Student: What surface does this antibody Fv cover on its target, an EthD domain-containing protein?

Tutor: A mostly helical one, mixing charged side chains with hydrophobic patches and a few loop residues. Every structure and binding effect we discuss is computed, not measured.

Student: Here is the target: MFKLIGLLKKRGDVDFEYFKDYYENKHAPYASEVLPVGRDYRRNYVKRLRVNGVEVDDAFEYDVVTEMWFDDEAGYEKFAAAMANDEIRRNIISDEEKFLDRSKSVIMIVEECGSK

And the starting binder: VH: DVQLQESGPSLVKPSQTLSLTCSVTGDSITRGVWSWIRKFPGNRLEYMGFVHDEELTNYNPSLKSRISITRDTSKNQYYLDLNSVTTEDTATYYCANRQRGYWGQGTLVTVSA VL: DIVLTQSPATLSVTPGNSVSLSCRASQSVDAFLHWYQQKSHESPRLLIKYADDLLSGIPSRFSGSGSGTDFTLSINSVETEDFGMYFCQQILKLGATFGGGTKLEIK

Tutor: Binder residues carry HC or LC, for heavy or light chain; all others are the target's. Numbering runs sequentially along each chain.

Student: How would you describe the impact of HC Gly32Gln, LC Phe32Leu and LC Asp52Thr on binding?

Tutor: Negative, the predictions say. In the parent sequence, our best design so far, HC Gly32 shares a backbone hydrogen bond with Asn25, LC Phe32 rests against Ala81 and Ala82, and LC Asp52 forms a salt bridge with Lys78. Threonine lacks that charge, but the mutant cannot be placed reliably, so the cause stays open.

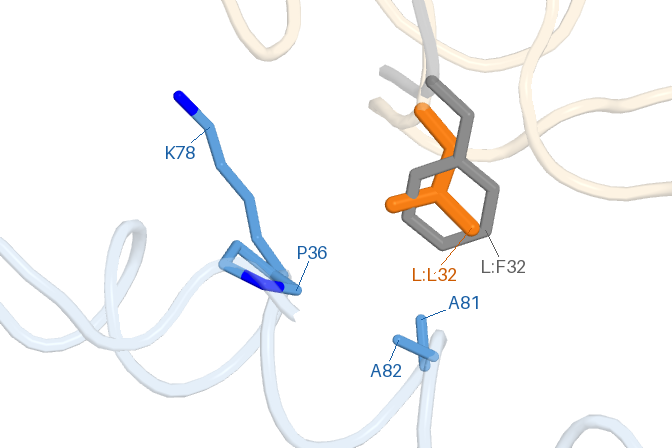
LC Phe32Leu near Ala81 and Ala82, with the old side chain gray, the new one orange and target residues blue. Dashes in these pictures mark polar contacts in a single prediction; only those that persist from model to model count as bonds in the text.

Student: With HC Ile29Ser, HC Val33Pro and HC Gln99Arg, does the binder become less sticky?

Tutor: Yes, much less sticky, by prediction. HC Ile29 has no lasting target contact, HC Val33 touches Tyr30 and Glu33, and HC Gln99 meets Glu33 and hydrogen-bonds to Ser32's backbone. Proline might distort its loop, though the new contacts are uncertain.

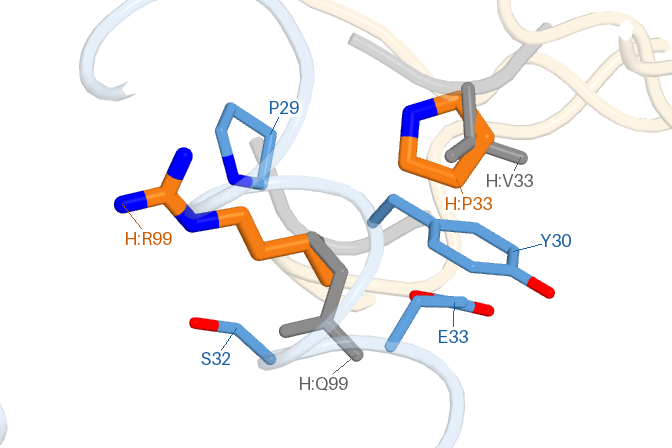
HC Gln99Arg and HC Val33Pro near Tyr30, Ser32 and Glu33.

Student: True or false: HC His52Lys, LC Phe32Val and LC Leu94Arg make a weaker binder.

Tutor: True, it is predicted to be far weaker. Originally HC His52 lies against Lys26 and Tyr30, and LC Leu94 against Glu87. No dependable arrangement emerges, but lysine could repel Lys26, and valine offers the target's alanines less surface.

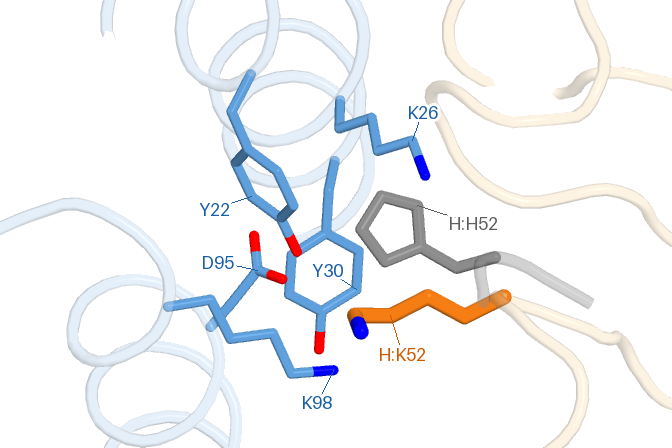
HC His52Lys, laid onto the parent's pose, near Lys26, Tyr30 and Asp95.

Student: What impact does HC Gln99Trp have alone?

Tutor: Negative, as modelled. Its placement is unresolved, but a bulky ring may fit poorly where glutamine's slender amide reaches the backbone of Ser32.

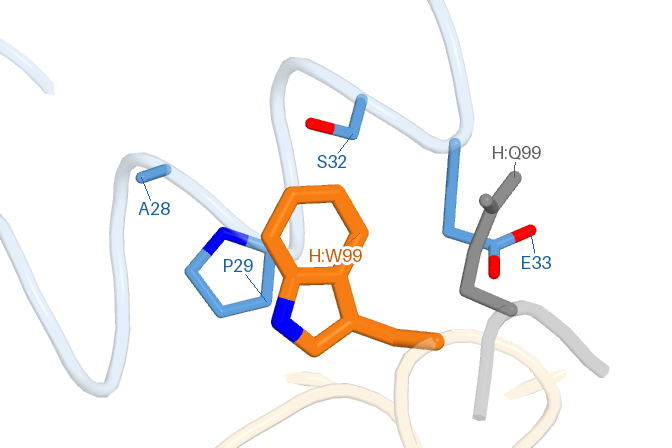
HC Gln99Trp near Pro29, Ser32 and Glu33.

Student: Is the HC Arg31Leu mutant less sticky?

Tutor: Yes, it is expected to be. Arginine lies along Asn25. Leucine's contacts are unclear, though a shorter, nonpolar side chain plausibly suits that polar neighbour less.

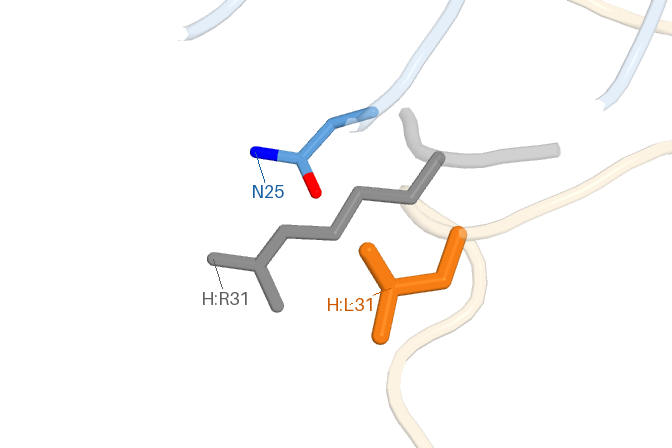
HC Arg31Leu beside Asn25.

Student: True or false: HC Gly32Glu weakens binding.

Tutor: True, predicted binding weakens, with no trustworthy bound structure. Lacking a side chain may be what lets glycine bring this loop close enough to bond with Asn25.

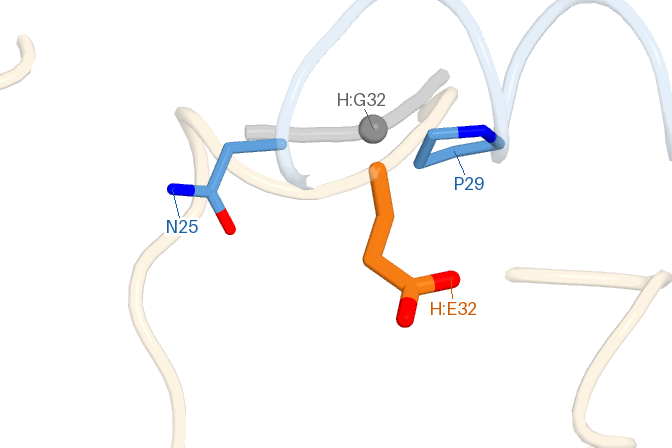
HC Gly32Glu near Asn25 and Pro29.

Student: How do HC Arg31Met, HC Gln99Ile and LC Leu94Met affect binding?

Tutor: Very negatively, by prediction. The original residues meet Asn25, Ser32, Glu33 and Glu87. Two polar side chains turn hydrophobic, which may suit this polar surface poorly, but the resulting geometry is too uncertain to tell.

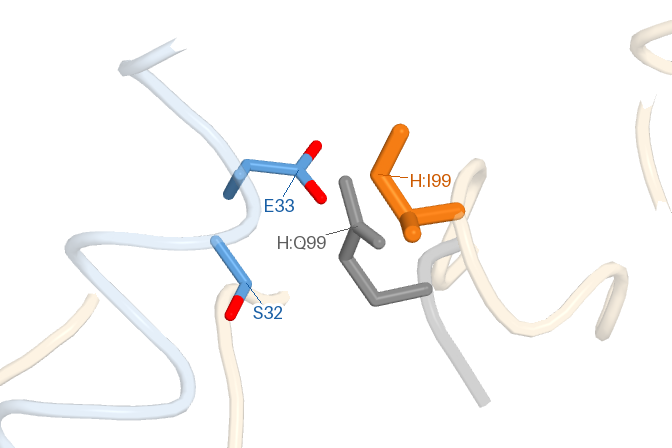
HC Gln99Ile near Ser32 and Glu33.

Student: Do HC Thr30Lys, HC Gln99Arg and LC Asp30Asn reduce stickiness?

Tutor: Yes, computed stickiness falls sharply. HC Thr30 only grazes Asn25 and Lys26, and LC Asp30 has no steady partner. Lysine might repel Lys26, and arginine might miss glutamine's hydrogen bond, but no reliable structure confirms either.

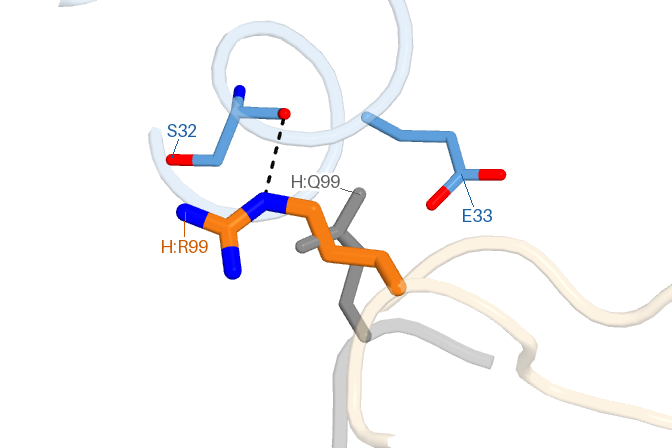
HC Gln99Arg near Ser32 and Glu33.

Student: True or false: LC Tyr50Trp makes a weaker binder.

Tutor: False, it is predicted to be far stronger, and becomes the parent sequence. Tyrosine hydrogen-bonds to the backbone of Val34 and Leu35. Tryptophan gives that up but covers Val34 as well as Leu35 and Pro36, keeping a backbone bond to Lys78. Its broader ring probably suits this hydrophobic patch. Elsewhere, HC Val33 gains contact with Pro29, and HC Phe50 with Glu33.

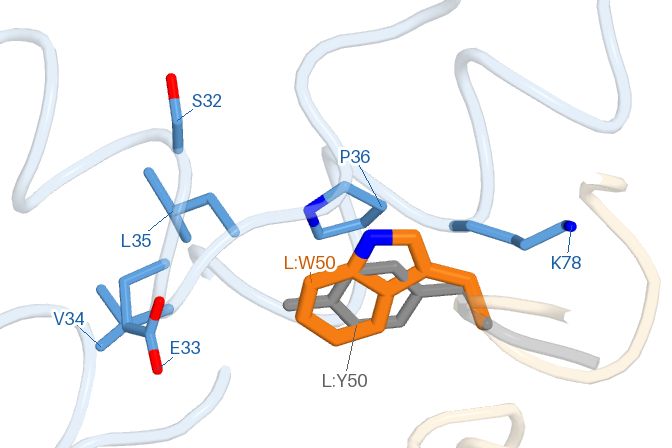
LC Tyr50Trp near Val34, Leu35, Pro36 and Lys78.

Student: What is the impact of HC Gly32Arg, HC His52Leu and LC Asp53Gly?

Tutor: Strongly negative, as modelled. HC Arg32 loses the backbone bond to Asn25. HC Leu52 touches Lys26 and Pro29, dropping histidine's Tyr30 contact and its hydrogen bond to Asp95. LC Gly53 forfeits a salt bridge to Lys78, and the one between HC Glu55 and Lys98 also goes. These lost polar pairings probably add up.

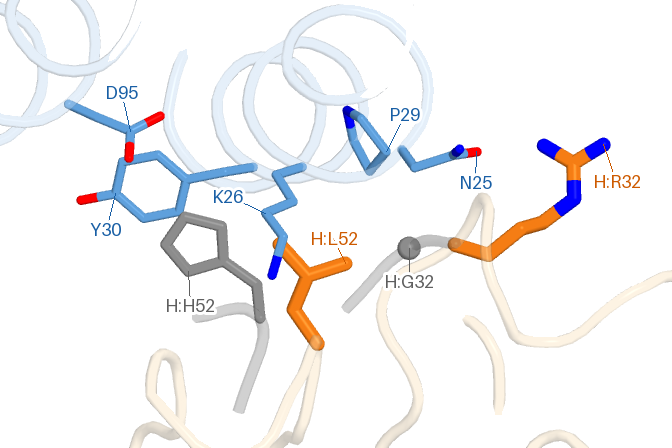
HC His52Leu and HC Gly32Arg near Asn25, Lys26, Tyr30 and Asp95.

Student: With LC Phe32Met, LC Ile91Ser and LC Leu92Tyr, is it less sticky?

Tutor: No, it is predicted to be much stickier, and all three enter the parent sequence. LC Met32 lies against Ala82 and Ile88, as phenylalanine does by this stage. LC Ser91 newly brushes Ile88, and LC Tyr92 makes a backbone hydrogen bond to Asn85, which leucine only skims. LC Leu94 gains another to Glu87. The loop may sit better, though no single replacement can take credit.

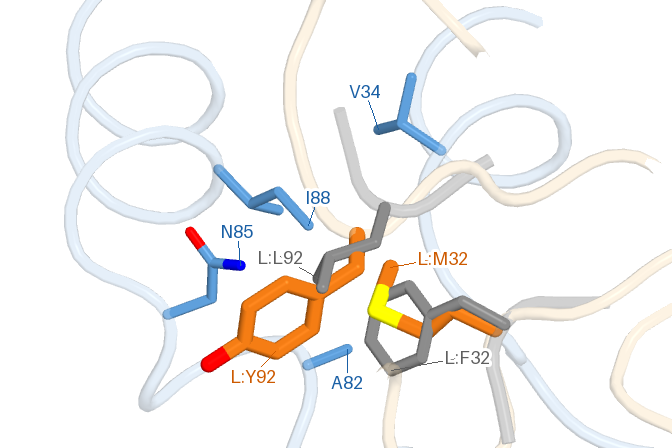
LC Phe32Met and LC Leu92Tyr near Ala82, Asn85 and Ile88.

Student: True or false: HC Asp53Glu, HC Glu54Tyr and LC Asp52Gly weaken binding.

Tutor: True, predicted binding is far weaker. Both HC positions lose salt bridges to Lys26, and LC Gly52 loses the one to Lys78. LC Leu94's bond to Glu87 disappears too. HC Tyr54 hydrogen-bonds to Tyr18 and touches Tyr22 and Lys98, apparently too little compensation. HC Glu53 keeps its charge without keeping its bridge, so reach may matter.

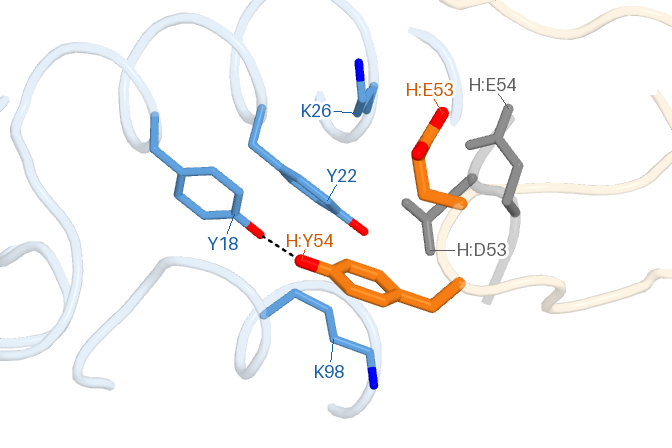
HC Asp53Glu and HC Glu54Tyr near Tyr18, Tyr22, Lys26 and Lys98.

Student: How would you rate HC Gln99Arg with LC Trp50Tyr and LC Tyr92Phe?

Tutor: Strongly negative, by prediction. HC Arg99 still touches Ser32 but loses glutamine's hydrogen bonds to it and Glu33, so an opposite charge nearby guarantees no salt bridge. LC Tyr50 gives up Val34, while HC Arg31 and HC Gly32 lose their hold on Asn25. LC Phe92 keeps the backbone bond to Asn85, making it the least obvious culprit.

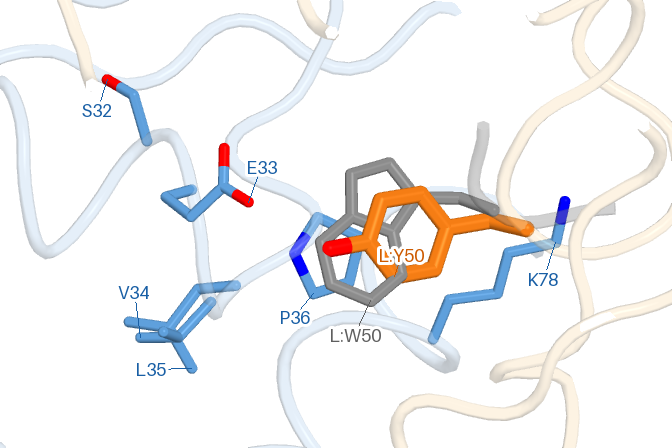
LC Trp50Tyr near Val34, Leu35 and Pro36.

Student: Do HC Val33Ile, HC His52Tyr and LC Lys93Ser make it less sticky?

Tutor: No, stickier, as computed, and this becomes the parent sequence. HC Ile33 trades valine's packing against Pro29 and Glu33 for Tyr30 contact and a backbone bond to Glu33. HC Tyr52 keeps histidine's partners and adds a hydrogen bond to Lys26's backbone, perhaps through its longer reach. LC Ser93, like lysine, hardly meets Glu87. HC Arg31 gains a hydrogen bond to Asn25 as HC Gly32 loses its own.

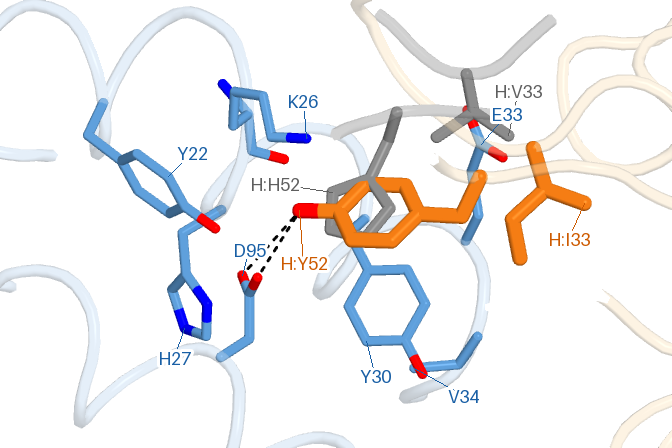
HC His52Tyr and HC Val33Ile near Lys26, Tyr30, Glu33 and Asp95.

Student: True or false: HC Thr30Pro, HC Leu56Phe and LC Ser93Lys make a weaker binder.

Tutor: True, far weaker in the prediction. Their own contacts don't explain it: HC Phe56 meets Tyr30 and Asn91 as leucine does, and the others stay peripheral. HC Arg31 and HC Ile33 lose hydrogen bonds to Glu24 and Glu33 respectively, possibly because proline reshapes their loop, although HC Arg98 gains a salt bridge to Glu33.

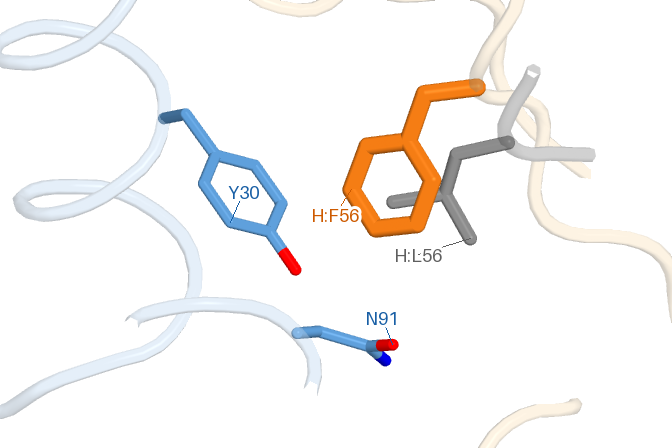
HC Leu56Phe near Tyr30 and Asn91.

Student: Which design comes out best overall?

Tutor: The one carrying HC Val33Ile, HC His52Tyr, LC Phe32Met, LC Tyr50Trp, LC Ile91Ser, LC Leu92Tyr and LC Lys93Ser. It is predicted to bind far better than the start, with a confidently modelled interface: VH: DVQLQESGPSLVKPSQTLSLTCSVTGDSITRGIWSWIRKFPGNRLEYMGFVYDEELTNYNPSLKSRISITRDTSKNQYYLDLNSVTTEDTATYYCANRQRGYWGQGTLVTVSA VL: DIVLTQSPATLSVTPGNSVSLSCRASQSVDAMLHWYQQKSHESPRLLIKWADDLLSGIPSRFSGSGSGTDFTLSINSVETEDFGMYFCQQSYSLGATFGGGTKLEIK

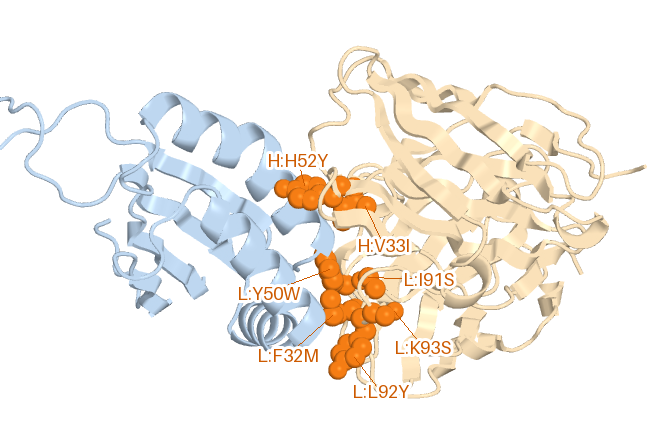
The final complex, target pale blue and binder pale orange, with side chains that differ from the start as orange spheres.

Student: So what does this target want from a binder?

Tutor: The predictions favor tryptophan at LC 50 over Val34, Leu35 and Pro36, the only gain traced to one replacement. As groups, they favor LC Met32, LC Ser91 and LC Tyr92 around Ala82, Asn85 and Ile88, and hydrophobic HC Ile33 with aromatic, hydrogen-bonding HC Tyr52 around Tyr30, accompanied by LC Ser93.

They also favor acids facing the target's lysines: HC Asp53 at Lys26, HC Glu55 at Lys98 and LC Asp52 at Lys78. Keep HC Arg31 and tiny HC Gly32 near Asn25, and polar HC Gln99 by Glu33, since a lone replacement at each fares worse. On weaker evidence from combined replacements, avoid stripping those acids, putting lysine or leucine at HC 52, or introducing proline at HC 30 or HC 33.